# Interface mutations in a minibinder against Biomphalaria profilin

Target, profilin from Biomphalaria: MSWAAYVTNLEGGKGRCKYAGIWGKQGGVWAESPDKSQFPISAEDVAVATRAVVNQDQNVMGTGLTIAKNKFTCLRMEPEILICQGKGDNKDHSLVIAVSTQAVIIGFNPDPDVKTAQVREGVEGVKDYLKSVGY

Starting minibinder: SLSAEEEREALSRENRRVQDRLVRRIAREKGVDRAEAYRRAHGLFPDLMYLIYVALQDGDFARARRLIAEFRRAVAQ

Backbone model:
Amino acid sequence: MSWAAYVTNLEGGKGRCKYAGIWGKQGGVWAESPDKSQFPISAEDVAVATRAVVNQDQNVMGTGLTIAKNKFTCLRMEPEILICQGKGDNKDHSLVIAVSTQAVIIGFNPDPDVKTAQVREGVEGVKDYLKSVGY
Amino acid sequence: SLSAEEEREALSRENRRVQDRLVRRIAREKGVDRAEAYRRAHGLFPDLMYLIYVALQDGDFARARRLIAEFRRAVAQ
């Protein structure tokens, strides 16, 4: 059983992610980018991000999140998706976290030429597909 | 020659037939309802079913046809 095609599509497709990850909503990585050097996300980071979205924790909109050892401003929270931007020197970094029925989909791109909307398009597309097939 | 929409619909029907064969087999063998059987079918072939979806969505019908043939063979064992 492999989920690697989802990650590959987010890396090279419309998502244009430098890091992409599909994690179980209750923990555990299903697949993620082999190169985590620019985004060393941990299981605890994923759990924090997941709870923020699932619980609709509006506090993160004021405090931000620390993910993969970097600080992010949370720009927009929707029922199943959280859109974030890096703080300070990382202001061009895009982070999108979406939660399907069983999975958490995470997309990150540090490239100043890639907008958060592009990362969101890819991540949200995977989230929507997984929901449609019961994941 | 078929239009792109007609080709997408034809390939989608083929894909659904393969899925339905697998889903009915799982439901029968495991004693689960269709929704659970469908989730289990996807759990067995998460990459392949996703790649077929993407190929159809992208209009890459040559790729979709090859992947559907692979899926049919895998389901037939």

Every structure and every effect on binding reported here came from computation, and none was measured.

## The second helix and the target's terminal regions

In round 1, P46I+Y53M gave a large predicted loss. In the binder's second helix, P46 had rested against target M1 and W3, and Y53 against target Y129. The variant could not be placed reliably, so neither the branched isoleucine nor the missing ring could be singled out.

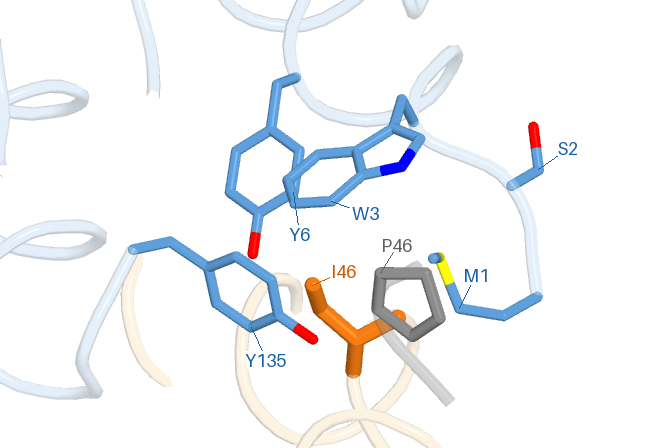
P46I near target M1, W3 and Y6, with the old side chain gray, the new one orange and target residues blue. Dashes in these pictures mark polar contacts in a single prediction; the description keeps to bonds found in a majority of the models.

Round 2, L44Q+M49Q, produced a predicted gain and became the best design so far. Both mutations made second-helix side chains polar. Q44 grazed target M1, whereas L44 had no lasting contact, and position 49 only brushed target Y129 before and after. These faint contacts did not explain the gain.

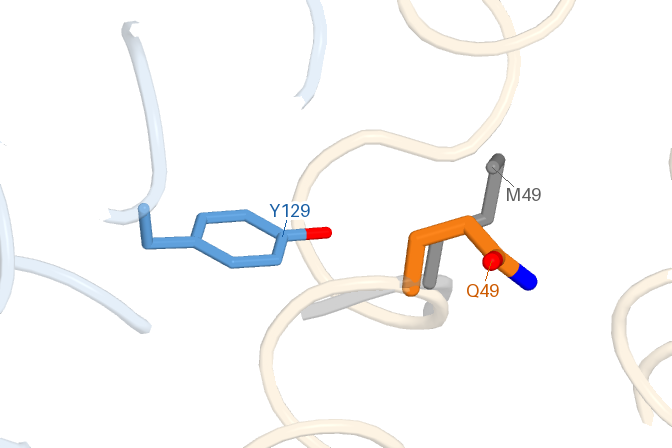
M49Q beside target Y129.

Y38L+Q44R+Y53H, in round 3, made the design less likely to bind, by the model. L38, also in the second helix, gained contact with target V133, R44 lost touch with target M1, and H53 stayed against target Y129. Binder H42 lost its hydrogen bond to that tyrosine, which may have contributed.

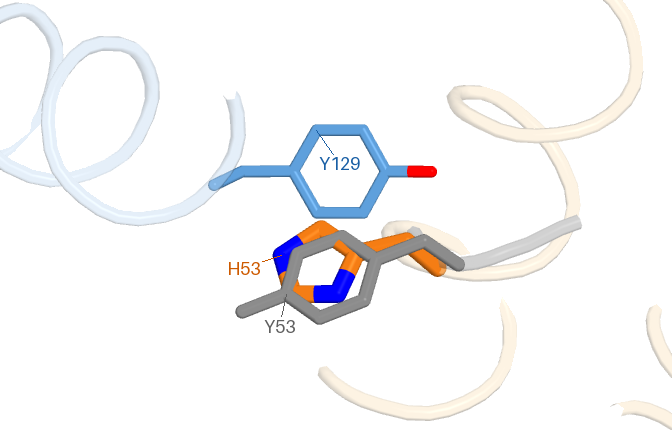
Y53H beside target Y129.

Round 4 tested P46A+Q49R, and the predicted loss was large. Alanine removed the proline ring from beside target M1 and W3, while arginine introduced a long, charged side chain near target Y129. No dependable complex emerged to separate their effects.

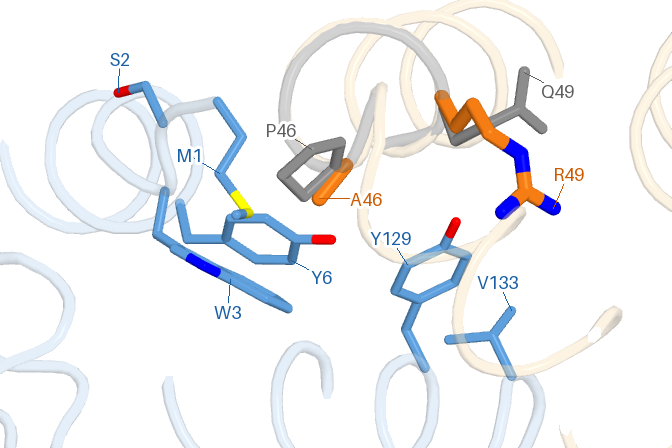
P46A+Q49R overlaid on the earlier design's pose, near target M1, W3 and Y129.

With Q49V+L51H+Y53V in round 5, the design was far less likely to bind, by the model. Binder L51 had lain against target A5, and Y53 against target Y129, which Q49 grazed. Valines are short and form helices relatively poorly, a possible cause, but the variant's placement was too uncertain to show new contacts.

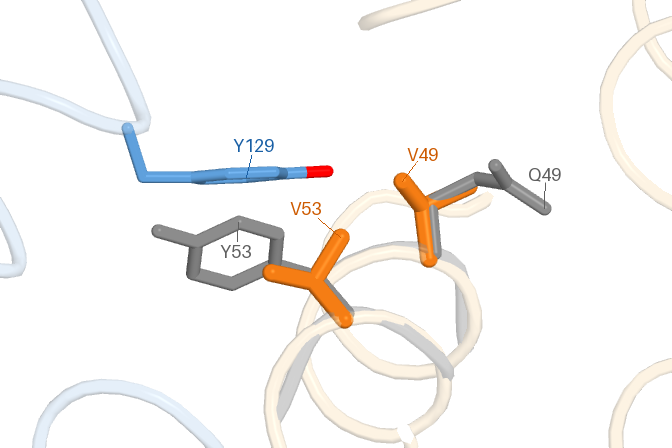
Y53V and Q49V overlaid on the earlier design's pose, beside target Y129.

## Binder positions 38 and 53

Round 6 combined Y38L+P46A+Y53F for a predicted gain, and all three were carried forward. The binder shifted on the target. L38 settled against target G134 and Y135, where Y38 had lacked a steady partner, and A46 only skimmed target S2. Y53 had met target Y129 alone, but F53 also reached Y6, N9 and V126, a largely nonpolar patch that plausibly suited a ring without a hydroxyl.

Binder Q49 and Y50 gained hydrogen bonds to target Y129 and the A5 backbone, respectively, and binder R16 met target S132. Binder H42 let go of target Y129 and V133, and binder R39 lost its backbone bond to target Y135. No single mutation could be credited, although P46A was evidently tolerable in this combination.

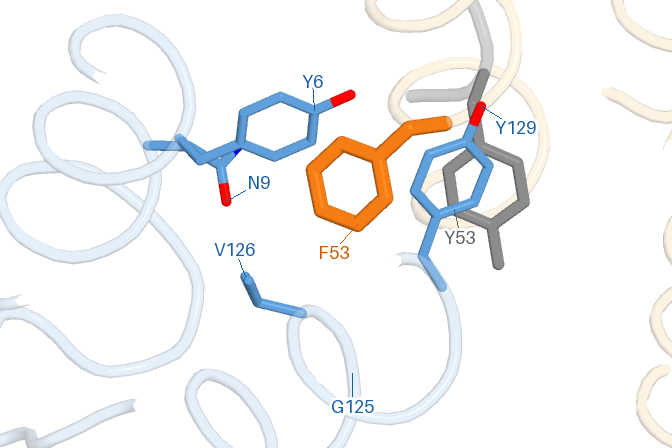
Y53F among target Y6, N9, V126 and Y129.

A large predicted loss followed R39E+F53L+Q57F in round 7. The mutations reversed a charge near target Y135, removed the ring beside target Y6 and Y129, and replaced an amide that had hydrogen-bonded to target N9. Any of these could have mattered, as no credible binding mode remained.

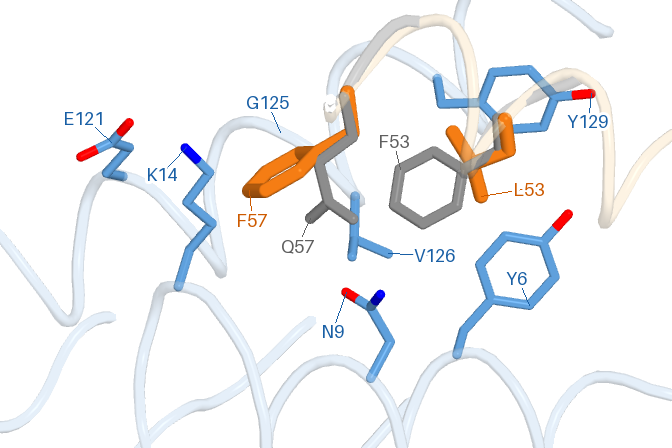
F53L and Q57F overlaid on the earlier design's pose, near target Y6, N9 and Y129.

In round 8, L38K+F53H left the design much less likely to bind, by the model, with no clear position on the target. L38 had covered target G134 and Y135, and F53 the patch around target V126. Both replacements were more polar, and perhaps more costly to bury.

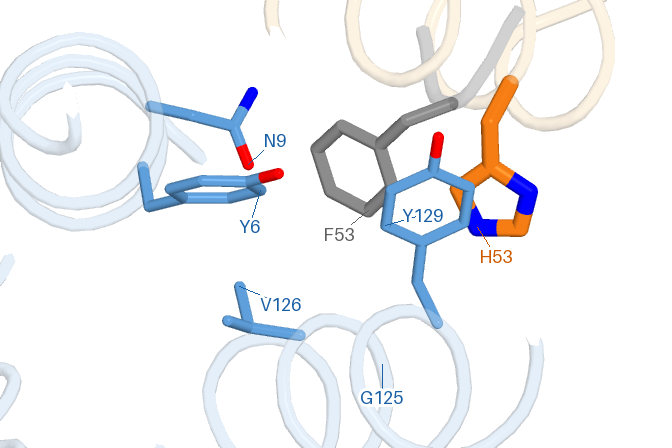
F53H among target Y6, N9, V126 and Y129.

Round 9, L38I+F53Y, brought a large predicted loss, and the new contacts could not be established. Tyrosine had been accommodated at binder position 53 before the shift, so its hydroxyl may have fitted poorly only in the newer setting by target V126. Alternatively, isoleucine's branching may have disturbed the fit against target G134 and Y135.

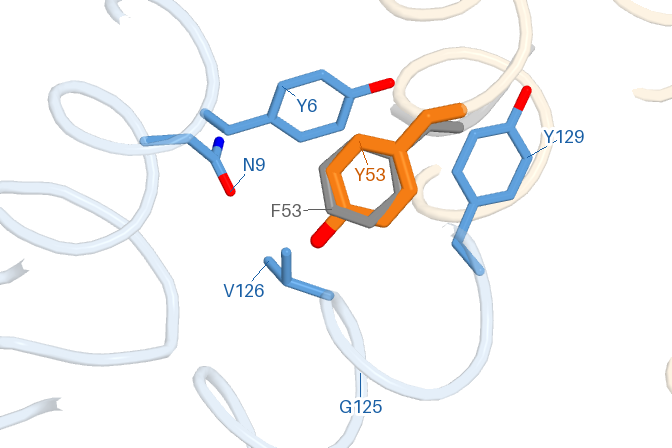
F53Y among target Y6, N9, V126 and Y129.

## Binder position 48 and the first helix

Round 10 introduced L48P, which gave a large predicted gain and joined the best design so far. Neither residue at this second-helix position made lasting contact with the target. In the binder's first helix, however, N15 gained a hydrogen bond to target Y129, and Q19 came against target V133 and bonded to its backbone, while R16 loosened from target S132. Proline often bends a helix, so it may have repositioned the binder's helices and drawn the first into the interface.

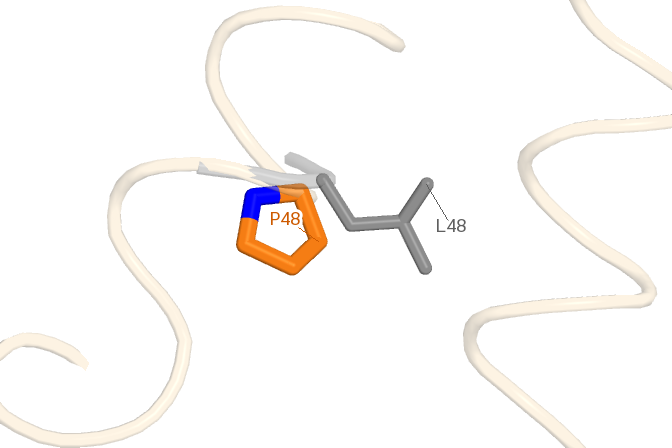
L48P, with no target residue near enough to be drawn.

For N15V+Q19R+L56M in round 11, the model predicted a large loss and settled on no reliable complex. Valine could not keep the side-chain bond from N15 to target Y129, and arginine differed in reach and charge from Q19, which had bonded to target V133 and Y135. Second-helix L56 had also leaned on target Y129, so the cause was not isolated.

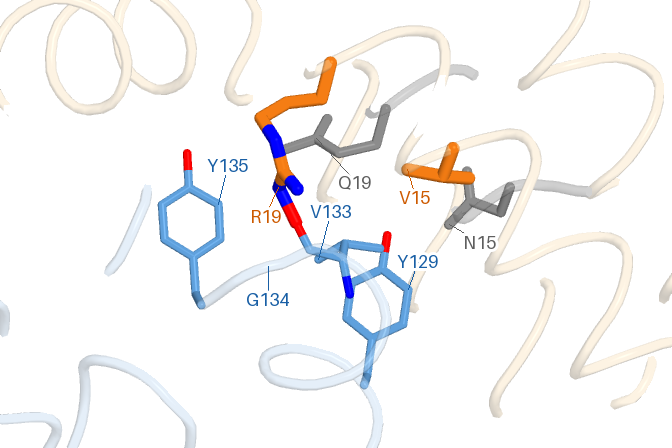
Q19R and N15V near target Y129, V133 and Y135.

## Around target W3 and Y135

Round 12 paired H42F+Y50Q and made binding far less likely, by the model. H42 had hydrogen-bonded to target S2 and W3, which a phenylalanine side chain cannot do. Y50 had spread across target A5, Y6 and N9, and glutamine offered less surface for that role. The variant's own contacts were unresolved.

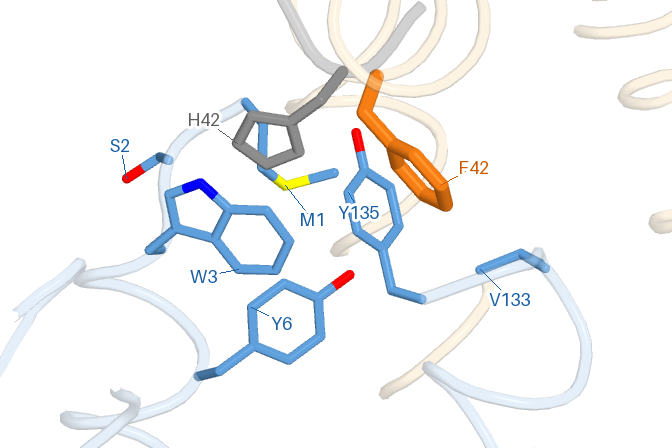
H42F near target S2, W3 and Y135.

A41M, in round 13, caused a large predicted loss. Binder A41, in the second helix, had made only glancing contact with target Y135. The longer methionine may have crowded that region, although no trustworthy arrangement was available to confirm a clash.

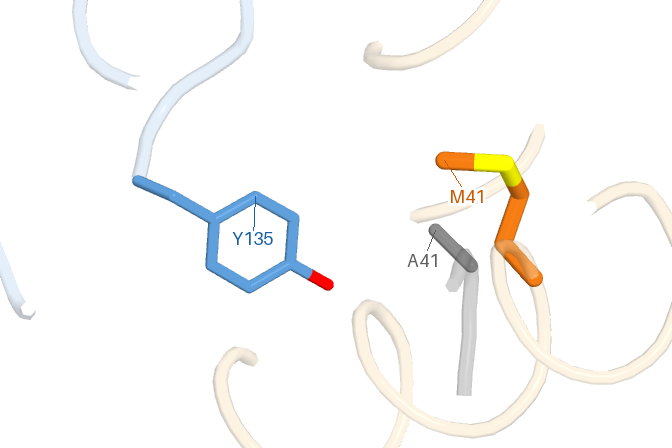
A41M beside target Y135.

In round 14, R16Y+H42F+D47E resulted in a predicted loss. Binder position 16 still only brushed target S132, and position 47 remained without a steady partner. F42 lay against target M1, W3, V133 and Y135 but lacked the histidine's hydrogen bonds. Binder N15 and Q19 also lost their bonds to target Y129 and Y135, respectively, suggesting that nonpolar contact did not compensate for the missing polar network.

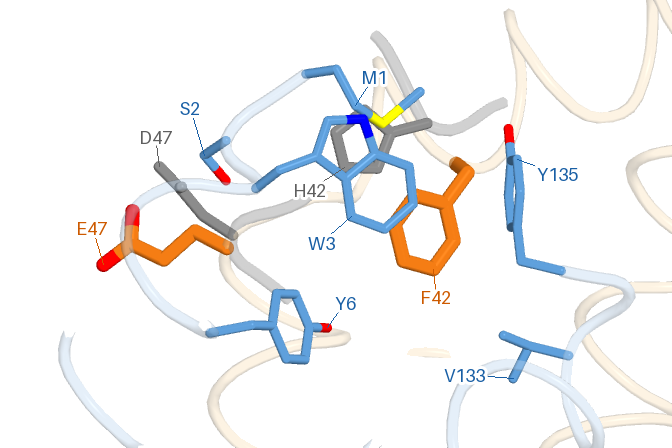
H42F and D47E, with target M1, W3, V133 and Y135.

## Around target Y129

Round 15, N15E+L38I+F53L, made the design far less likely to bind, by the model, and left its orientation uncertain. A charge replaced the amide bonded to target Y129, the side chain beside target Y135 changed shape, and the ring against target Y6 and Y129 was removed. Their separate costs were unknown.

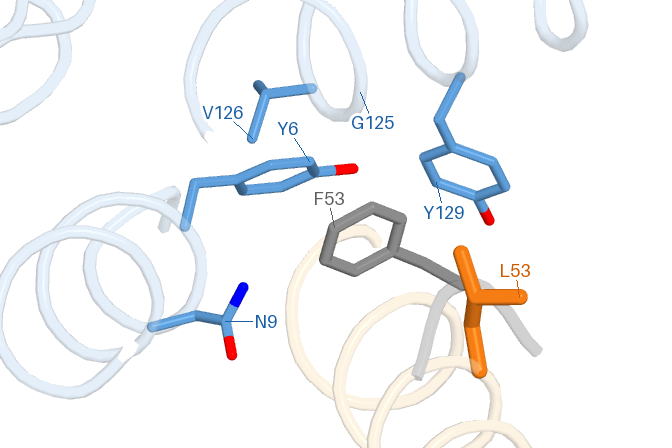
F53L among target Y6, N9, V126 and Y129.

Q49A was tested alone in round 16 and gave a large predicted loss. Binder Q49 had hydrogen-bonded to target Y129 through both backbone and side chain. With alanine, no convincing complex formed, which suggested that this once marginal amide had become important after the shift.

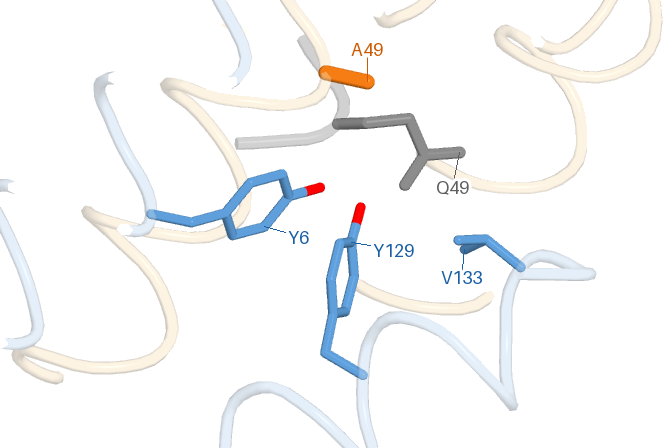
Q49A near target Y6, Y129 and V133.

After A46V+Q49T in round 17, binding was much less likely, by the model, and the geometry was undefined. Valine added bulk where A46 had skimmed target S2. Threonine, although polar, was probably too short to reproduce the glutamine's bond to target Y129, consistent with Q49A.

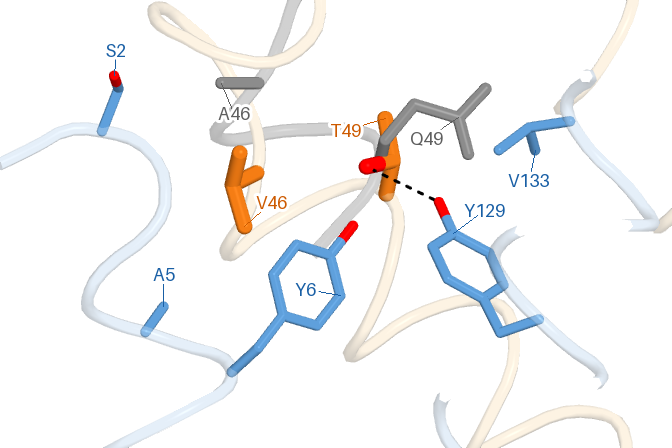
Q49T and A46V near target S2, Y6 and Y129.

Round 18 tested N15S+L38M+F53K, with a large predicted loss. Serine shortened a hydrogen-bonding partner of target Y129, methionine altered the side chain beside target G134 and Y135, and lysine put a charge in place of the ring by target V126. Burying that charge may have been costly, but the variant could not be located reliably.

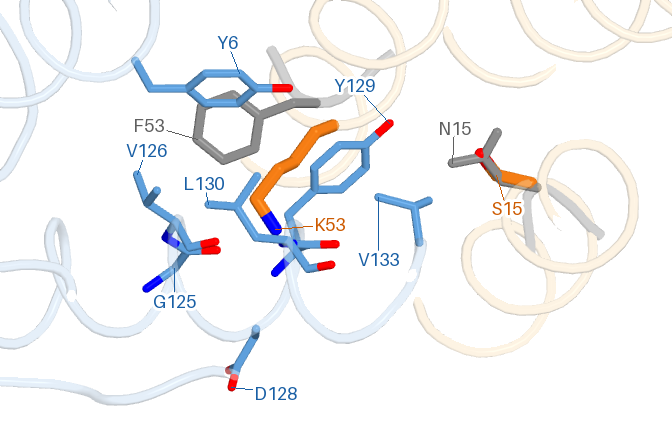
F53K and N15S overlaid on the earlier design's pose, near target Y6, V126 and Y129.

## The whole interface

The best design overall came from round 10. It carried Y38L+L44Q+P46A+L48P+M49Q+Y53F, had a confidently modelled interface and showed a large predicted gain over the start.

Its sequence: SLSAEEEREALSRENRRVQDRLVRRIAREKGVDRAEALRRAHGQFADPQYLIFVALQDGDFARARRLIAEFRRAVAQ

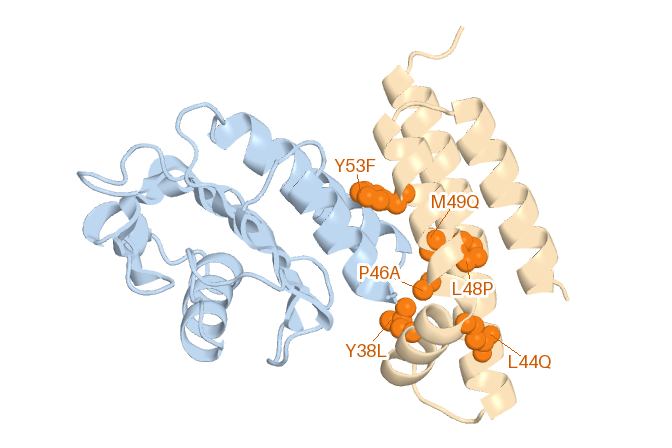
The final complex, with the target pale blue, the binder pale orange and side chains that differ from the start as orange spheres.

The predictions favored a binder that surrounded target Y129 from both helices, with neutral amides at N15 and Q49 for hydrogen bonds and nonpolar side chains at I52, F53 and L56. Binder Y50 and F53 supplied rings against target Y6 and N9, and binder Q57 an amide for target N9. At the target's C-terminus, the favored binder residues were a polar Q19, a leucine at 38 and a small A41, while H42 bridged target Y135 to target S2 and W3. Binder P48 helped without steady contact of its own.

The predictions argued most directly against shortening binder Q49 or enlarging A41. They also disfavored replacing binder N15, Q19, L38, H42, Y50, F53 or Q57, in some cases even with similar residues, although that evidence came only from combined mutations.